The target is the YopX protein domain-containing protein from Campylobacter concisus.

Target sequence: MTTQEKIDIIKFYDEGREIEIRCKDSDNAWSKYDNNLCGDFDFRAFEYRINPRKFKVGDVVISKKLEGKILYQHAIETIDDIRIDFYIVNAGSRLPFESEDKFIKINEVLWYFESLGQDGYWKKTNIRMSFLEAKKEFESDESVLRYEPIYAMGFRLKEQQ

Starting minibinder sequence: GEEPQVKALTVLAYEDDEGRERYVAVPVFVPERQRRYAAENLIEQLAQLKRDGAEPDELRQLYRLAREILTPDELRALRRAVAR

Modelled complex:
């Protein structure tokens, strides 16, 4: 860990973020750090991390229950901040951590896309694809001027094993 | 955005006070060039609800709202899709 990373850990703990600890160079499970129980930070013996959450600041998320639906204005949530037990999303609303499994990043679901060709016509894709797959397909095609998801057709979740 | 928007409908599920899954049609706004996609999506949603055994009275309310926004051709497509 760099000096700045160590400073950030201490700062985040002071700000009330949940920090995890484990012995350095071990496969031990991460445990909750509490200064009163664990002692002062000791970066020589232990490694520390912010309690990992499913989402990060800047992630754009949607509820999985909206699969196949047309997204209404407030259905799209941007993670603005992460507090002790909830995310702060659009307009200061709270998204509790216990609800995070009901959400998924918008770039991890599959959309139909439309592309605008140099001929001036929009064409719809035959299959749904992720934003990354669309980027690879359309940005390599010199005949495509722009492309965008067809939110009106709704998303599909990727199949799980 | 600055692209002209038109009104469409999507169907959302919610849980009533007795824990039963219920459905409501919600207005949404889409770019005008995507209106026909929104109509196709609505038809698919309503057909799926019928296949899933949604209550006839509930479906009738949803169809009534759909009639206000679908074209005659789209209404024929809806009737065909739910005829099973």
């Amino acid at each position: 860990m760099t000096t700045q990373e160590k400073i950030d850990i201490i700062k985040f703990y002071d700000e009330g973020r949940e920090i995890e600890i484990r012995c350095k160079d071990s496969d031990n499970a991460w445990s909750k750090y509490d200064n009163n129980l664990c002692g002062d930070f000791d970066f020589r013996a232990f490694e520390y991390r912010i309690n990992p959450r499913k989402f990060k600041v800047g992630d754009v998320v949607i509820s999985k229950k909206l699969e196949g639906k047309i997204l209404y204005q407030h259905a799209i949530e941007t993670i603005d901040d992460i507090r002790i037990d909830f995310y702060i999303v659009n307009a200061g609303s709270r998204l509790p951590f216990e609800s995070e499994d009901k959400f998924i990043k918008i770039n991890e679901v599959l959309w139909y896309f439309e592309s605008l060709g140099q001929d001036g016509y929009w064409k719809k894709t035959n299959i749904r694809m992720s934003f990354l797959e669309a980027k690879k397909e359309f940005e390599s095609d010199e005949s495509v001027l722009r492309y965008e998801p067809i939110y009106a057709m709704g998303f599909r979740l990727k199949e799980q094993q | 955005g600055e692209e002209p928007q038109v009104k469409a409908l999507t169907v959302l599920a919610y849980e009533d006070d007795e824990g039963r899954e219920r459905y409501v049609a919600v207005p949404v706004f889409v770019p005008e060039r995507q209106r026909r996609y929104a109509a196709e999506n609505l038809i698919e949603q309503l057909a799926q609800l019928k296949r899933d055994g949604a209550e006839p009275d509930e479906l009738r309310q949803l169809y009534r709202l759909a009639r206000e926004i679908l074209t005659p051709d789209e209404l024929r497509a809806l009737r065909r899709a739910v005829a099973r």

Nothing here rests on measurement, as every structure and outcome is a computed prediction.

In the T10E mutant, the binder's predicted hold on the target is far weaker than that of the starting design, which serves as the reference. Binder Thr10, on the first strand, rests against target Ile70 and hydrogen-bonds to its backbone. With glutamate there, the binder has no reliable placement, so there are no new contacts to inspect. A longer, charged side chain plausibly suits this close, partly hydrophobic fit poorly.

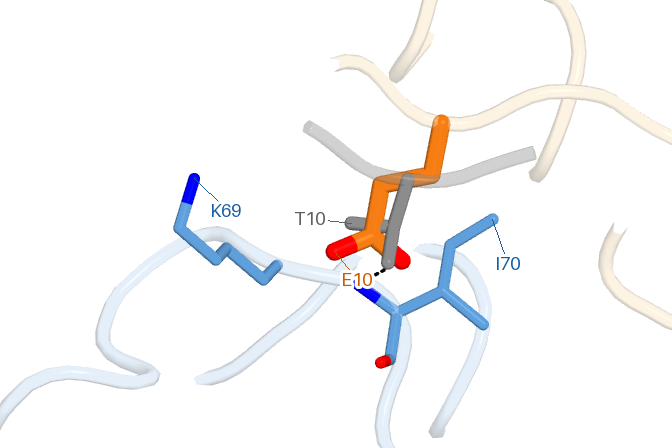
T10E is shown near target Lys69 and Ile70, with the old side chain in gray, the new one in orange and target residues in blue. Only one of the repeated predictions is pictured each time, with dashes for its possible hydrogen bonds; the text goes by what most predictions agree on, which may be fewer bonds.

The E44D mutant's affinity is estimated to be close to that of the reference. Binder position 44 lies on the first helix, and neither glutamate nor the shorter aspartate makes a consistent contact with the target. The charge is also preserved, so there appears to be little to gain or lose. The substitution is not kept.

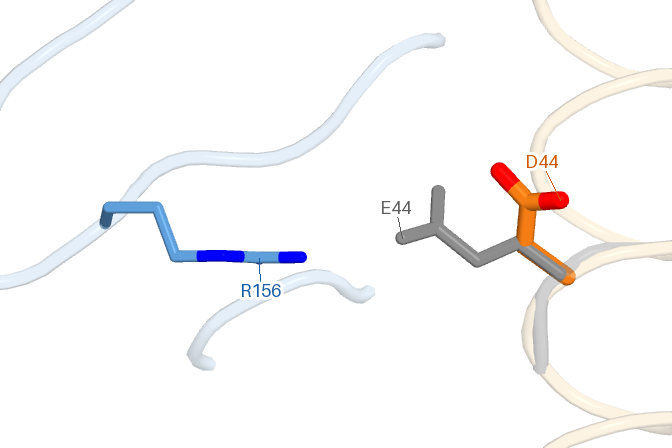
E44D is shown with target Arg156.

With R33E and Y37Q together, binding is expected to fall sharply. Both sit on the binder's first helix. Arg33 forms salt bridges with target Glu114 and Glu148 and lies against Trp122, while binder Tyr37 hydrogen-bonds to target Glu114 and also contacts Lys124, Ile150 and Met153. The mutant cannot be placed with confidence. Reversing the charge would set an acid against two acids, and glutamine lacks the ring's broad surface, but we cannot tell how much each substitution costs.

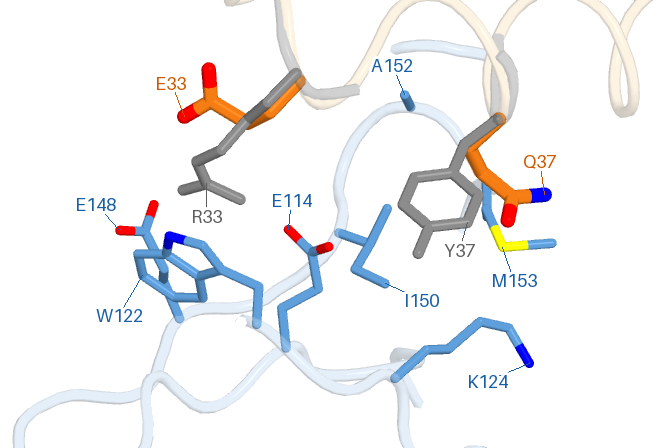
R33E and Y37Q are overlaid on the reference pose near target Glu114, Trp122, Glu148, Ile150 and Met153.

The modelled effect of Q34R is a large reduction in target engagement. Binder Gln34, on the same helix, leans on target Ile150, and the arginine mutant has no dependable binding geometry. Nearby target acids might seem to invite a positive charge, but arginine may simply be too long for this site.

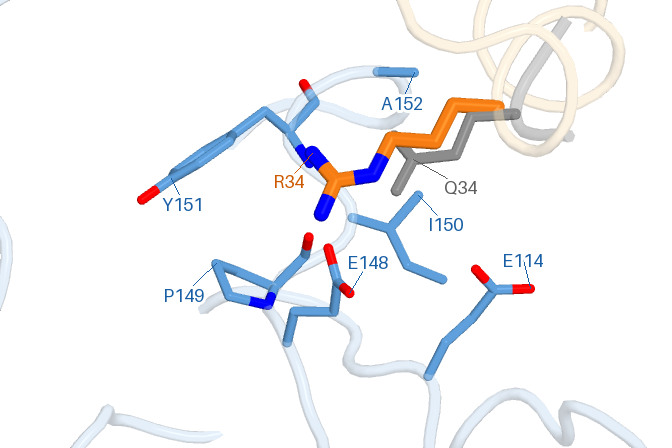
Q34R is overlaid on the reference pose near target Glu114, Glu148 and Ile150.

For E40R, the prediction reads as probably no real difference in affinity. Glu40, on the binder's first helix, only grazes target Met153. Arginine brushes both that residue and target Lys124, while binder Asn41 loses its packing against Met153. Tolerance of a full charge reversal suggests a position at the rim of the interface. The reference stays as it is.

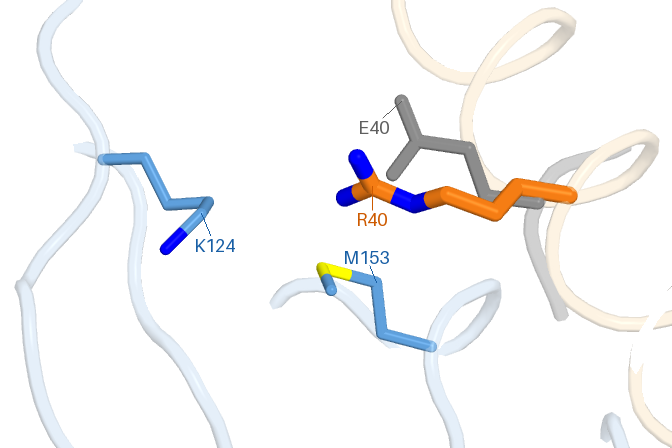
E40R is shown with target Lys124 and Met153.

In the mutant combining T10P and R33K, the binder's computed hold is far weaker. No trustworthy arrangement of the complex emerges. Proline at binder position 10 has neither a hydroxyl nor a backbone NH to offer target Ile70, and it can distort a strand. Lysine keeps the charge at position 33 but lacks the broad guanidinium group that can span target Glu114 and Glu148. Either substitution, or both, could be responsible.

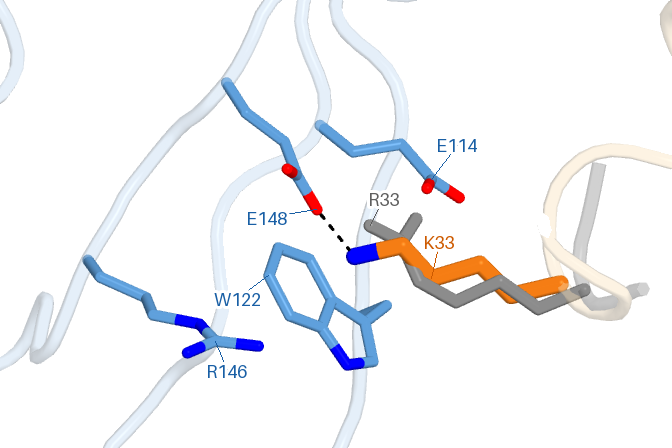
R33K is shown with target Glu114, Trp122, Arg146 and Glu148.

The affinity of the E40K and N41V mutant is estimated to be far below that of the reference. Asn41, on the binder's first helix, hydrogen-bonds to the backbones of target Gly68 and Ala152. Valine contacts target Ile70 and Met153, but its side chain cannot make those bonds. The hydrogen bonds from binder Thr10 to target Ile70, and from binder Val11 and Gln45 to target Lys69, disappear too. Binder Lys40 makes no lasting contact, and arginine is tolerated there, so N41V is the likelier cause, though it is not tested alone.

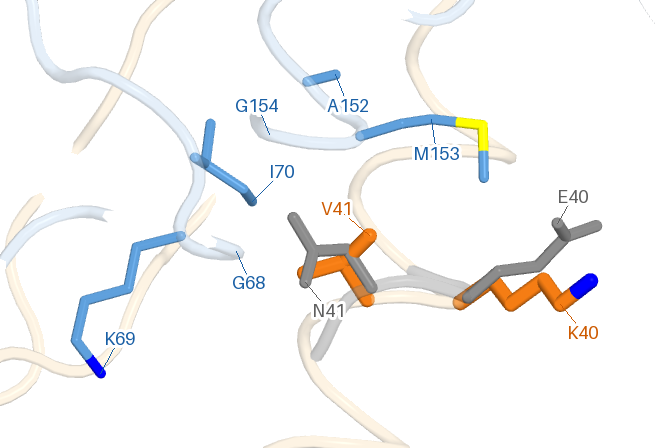
E40K and N41V are shown with target Gly68, Ile70, Ala152 and Met153.

With L12I and Q34N together, binding is expected to increase relative to the reference. On the binder's first strand, Ile12 lies against target Tyr72 as leucine does, and binder Val26 now joins it. On the helix, Asn34 gives up the contact with target Ile150 and hydrogen-bonds to target Glu114. Meanwhile, binder Tyr37 lets go of Glu114, and binder Asn41 leaves target Met153. The short amide may be well placed for that acid, or the fuller packing around Tyr72 may matter more. Both substitutions are carried forward in the new reference.

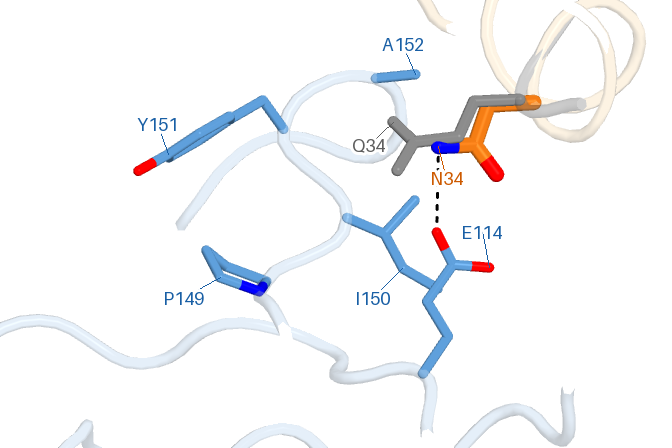
Q34N is shown with target Glu114, Ile150 and Ala152.

The modelled effect of N41L is a steep drop in target engagement. In the current reference, binder Asn41 touches target Ile70 and still bridges the backbones of Gly68 and Ala152. The leucine mutant finds no convincing position on the target. Leucine is similar in size to asparagine but nonpolar, so this result, alongside the valine mutant, suggests that the site depends on the amide's hydrogen bonds.

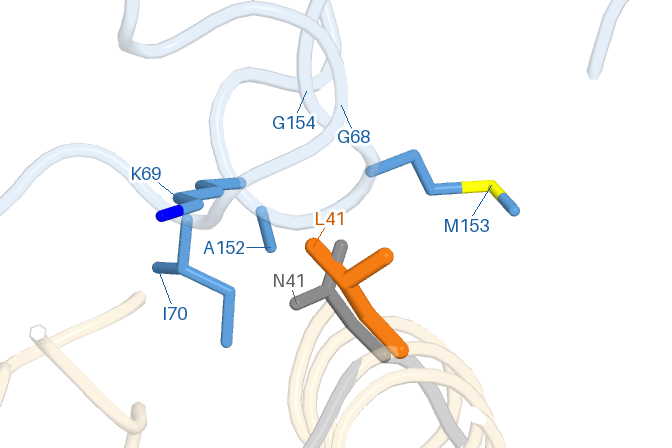
N41L is shown with target Gly68, Ile70 and Ala152.

For Q45W, the prediction points to a loss in affinity. Gln45, on the binder's first helix, hydrogen-bonds to target Lys69. Tryptophan instead lies across target Gly68 and Lys69 and bonds to the Gly68 backbone. However, binder Thr10 and Asn41 lose their hydrogen bonds to target Ile70 and Ala152, respectively, and binder Val26 parts from target Tyr72. The large ring seems to win local contacts at the expense of the wider fit.

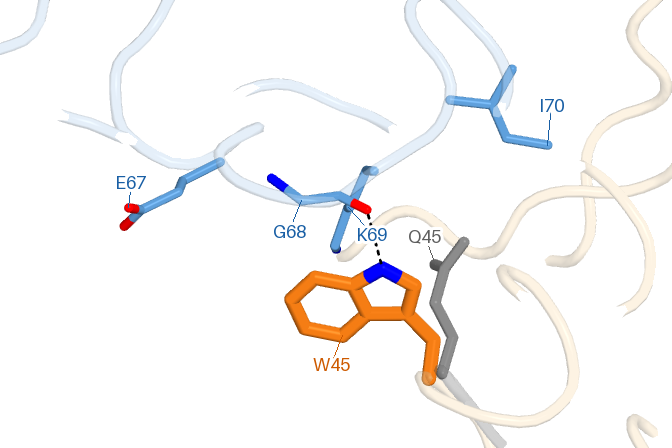
Q45W is shown with target Glu67, Gly68, Lys69 and Ile70.

In the V28A mutant, the binder's predicted hold on the target is stronger. Val28, on the binder's second strand, contacts target Ile70 and Tyr72. Alanine keeps only the Tyr72 contact, but neighbouring binder Phe29 gains a backbone hydrogen bond to target Gln73. A reasonable inference is that the smaller side chain lets the strand approach closely enough to form this bond. V28A joins L12I and Q34N in the reference.

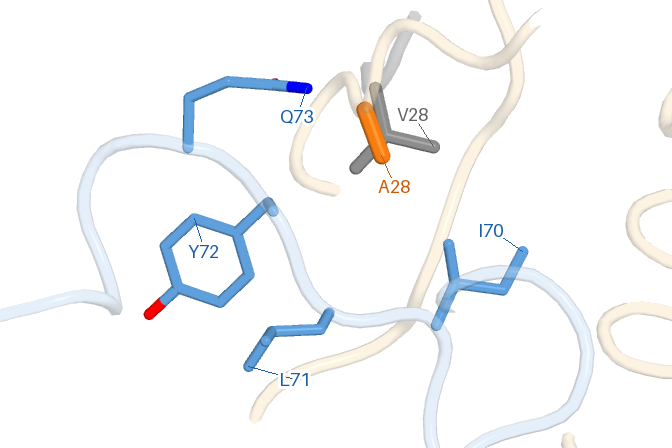
V28A is shown with target Ile70, Leu71, Tyr72 and Gln73.

The Y37R mutant's affinity is estimated to be far lower than that of the reference. Binder Tyr37 nestles against target Lys124, Ile150 and Met153, whereas arginine leaves the binder's placement uncertain. The tyrosine no longer bonds to target Glu114 in this reference, so its value probably lies in the ring's packing. Arginine would also bring a positive charge close to that of Lys124.

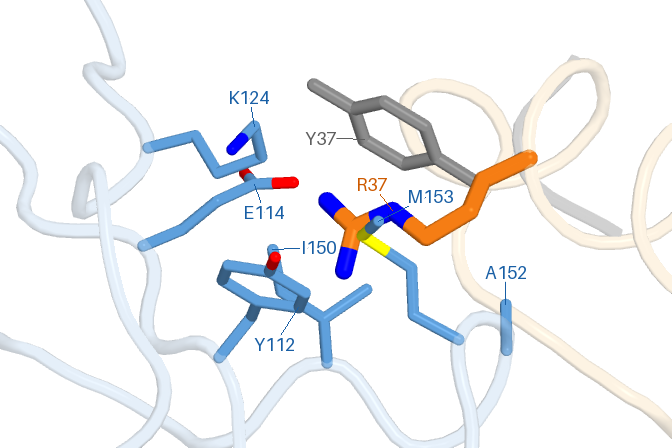
Y37R is overlaid on the reference pose near target Lys124, Ile150 and Met153.

With A8I and A13M together, binding is expected to decrease greatly. Both alanines are on the binder's first strand, where Ala8 skims target Ile70 and Ala13 skims target Lys65. Isoleucine makes fuller contact with Ile70 and methionine remains marginal, while the bond from binder Phe29 to target Gln73 is lost. Added bulk may shift the strands, but the contacts do not fully explain so large a drop.

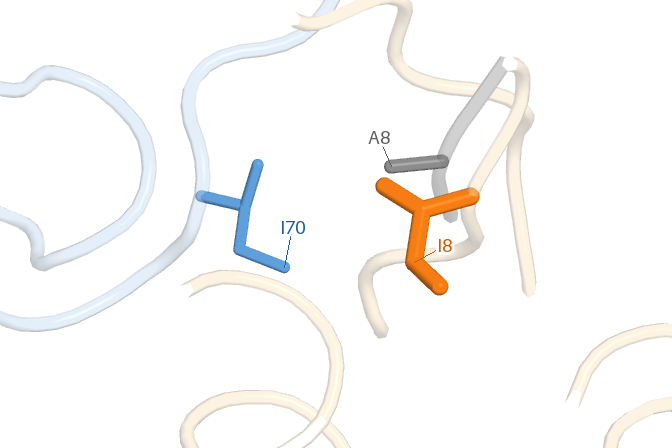
A8I is shown with target Ile70.

The computed effect of T10V with V26Q is much reduced target engagement. Valine resembles threonine in shape but has no hydroxyl. At binder position 10 it contacts target Lys69 and Tyr72, giving up both the packing and the hydrogen bond with Ile70. On the second strand, binder Gln26 still meets Tyr72, though with a more polar side chain, and binder Phe29 loses its bond to target Gln73. The result fits a need for threonine at position 10, but V26Q may contribute.

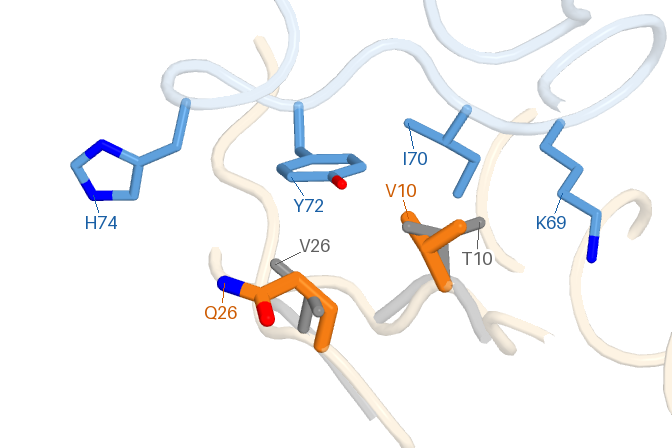
T10V and V26Q are shown with target Lys69, Ile70, Tyr72 and His74.

For N34Y with A38Y, the prediction reads as a large loss in affinity. On the binder's first helix, Asn34 hydrogen-bonds to target Glu114, and Ala38 lightly touches target Ile70 and Ala152. With two tyrosines, no well-defined complex is obtained. Crowding is a plausible reason and would agree with the Q34R result, although the two substitutions cannot be separated.

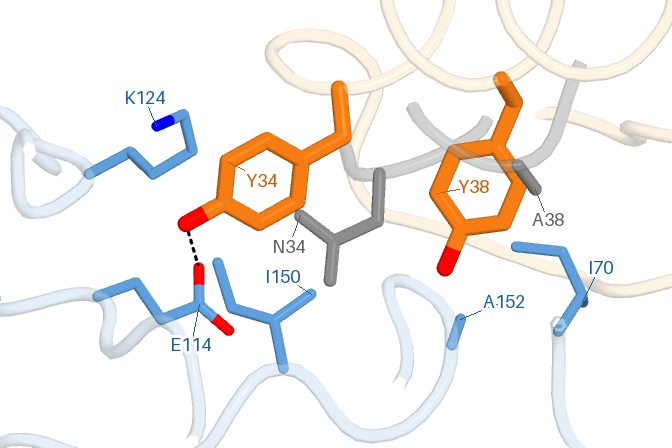
N34Y and A38Y are shown with target Ile70, Glu114, Ile150 and Ala152.

In the mutant carrying P27E and Q45F, the binder's modelled hold is weaker. Binder position 27, on the second strand, only grazes target Tyr72 as either proline or glutamate. Binder Gln45 rests against target Lys69 in the current reference, and phenylalanine does the same. These contacts leave the loss unexplained, though it echoes the result with tryptophan at position 45.

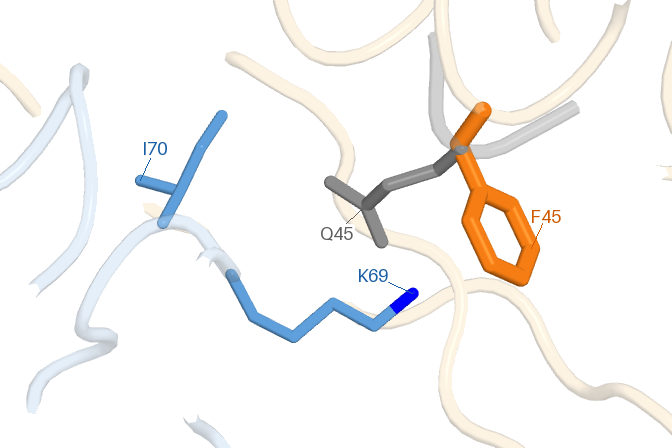
Q45F is shown with target Lys69 and Ile70.

The affinity of the P31N and Y37R mutant is estimated to be far below that of the reference. Pro31, on the binder's second strand, has only a glancing contact with target Glu148, and the mutant cannot be reliably positioned. Y37R alone gives a similar result, presumably by removing the ring from target Lys124, Ile150 and Met153, and P31N does not rescue it.

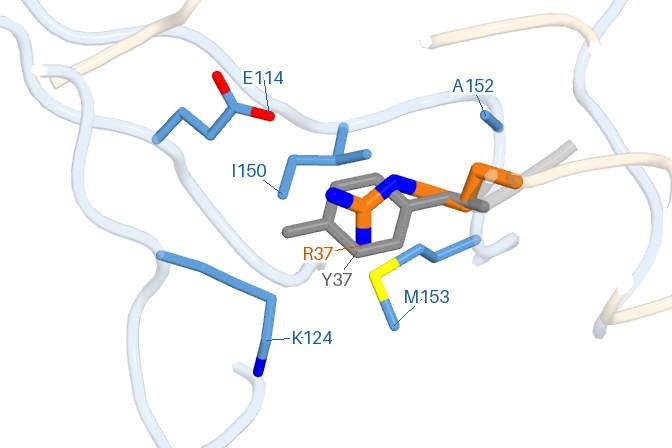
Y37R is overlaid on the reference pose near target Glu114, Lys124, Ile150 and Met153.

With L9I and V11H together, binding is expected to fall far below that of the reference. On the binder's first strand, position 9 just brushes target Ile70 before and after. Binder Val11 makes a backbone hydrogen bond to target Lys69, which histidine exchanges for packing and a different hydrogen bond to the same residue. Binder Val30 also gains a contact with target Ala152. The original backbone bond may align the strand in a way these additions cannot, but neither substitution is tested alone.

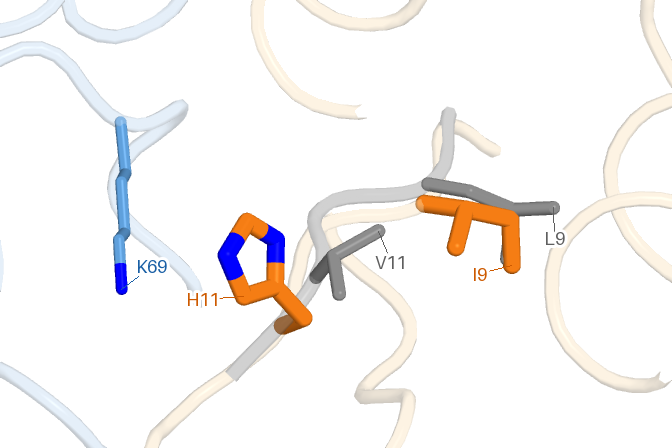
L9I and V11H are shown with target Lys69.

The best design overall carries L12I, Q34N and V28A. It is predicted to bind far better than the starting design, and its interface is modelled with confidence.

Final sequence: GEEPQVKALTVIAYEDDEGRERYVAVPAFVPERNRRYAAENLIEQLAQLKRDGAEPDELRQLYRLAREILTPDELRALRRAVAR

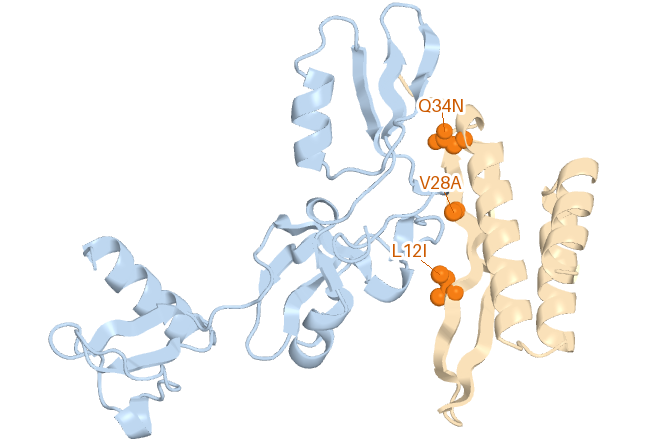
The whole final complex is shown with the target in pale blue, the binder in pale orange and the side chains that differ from the start as orange spheres.

The predictions favor a binder that meets this target with both a helix and a pair of strands. On the helix, they favor arginine at position 33 to pair with target Glu114 and Glu148 and lie against Trp122, although this position is only varied alongside others. They also favor a short amide at 34 for target Glu114, a tyrosine ring at 37 against target Lys124, Ile150 and Met153, and asparagine at 41 to link the backbones of target Gly68 and Ala152.

On the strands, the favored arrangement has binder Thr10 bonded to target Ile70, with backbone hydrogen bonds from binder Val11 to target Lys69 and from binder Phe29 to target Gln73. Aliphatic side chains at binder positions 12, 26 and 28 gather around target Tyr72, with alanine preferred to valine at 28. Binder positions 40 and 44 appear indifferent to the single substitutions tried.

The predictions argue most directly against glutamate at binder position 10, arginine at 34 or 37, leucine at 41 and tryptophan at 45. The double mutants also suggest caution with an acid at 33 and with extra bulk at 38 or along the first strand. Against this target, they favor compact side chains that preserve the hydrogen bonds involving backbone atoms over larger ones that merely add packing.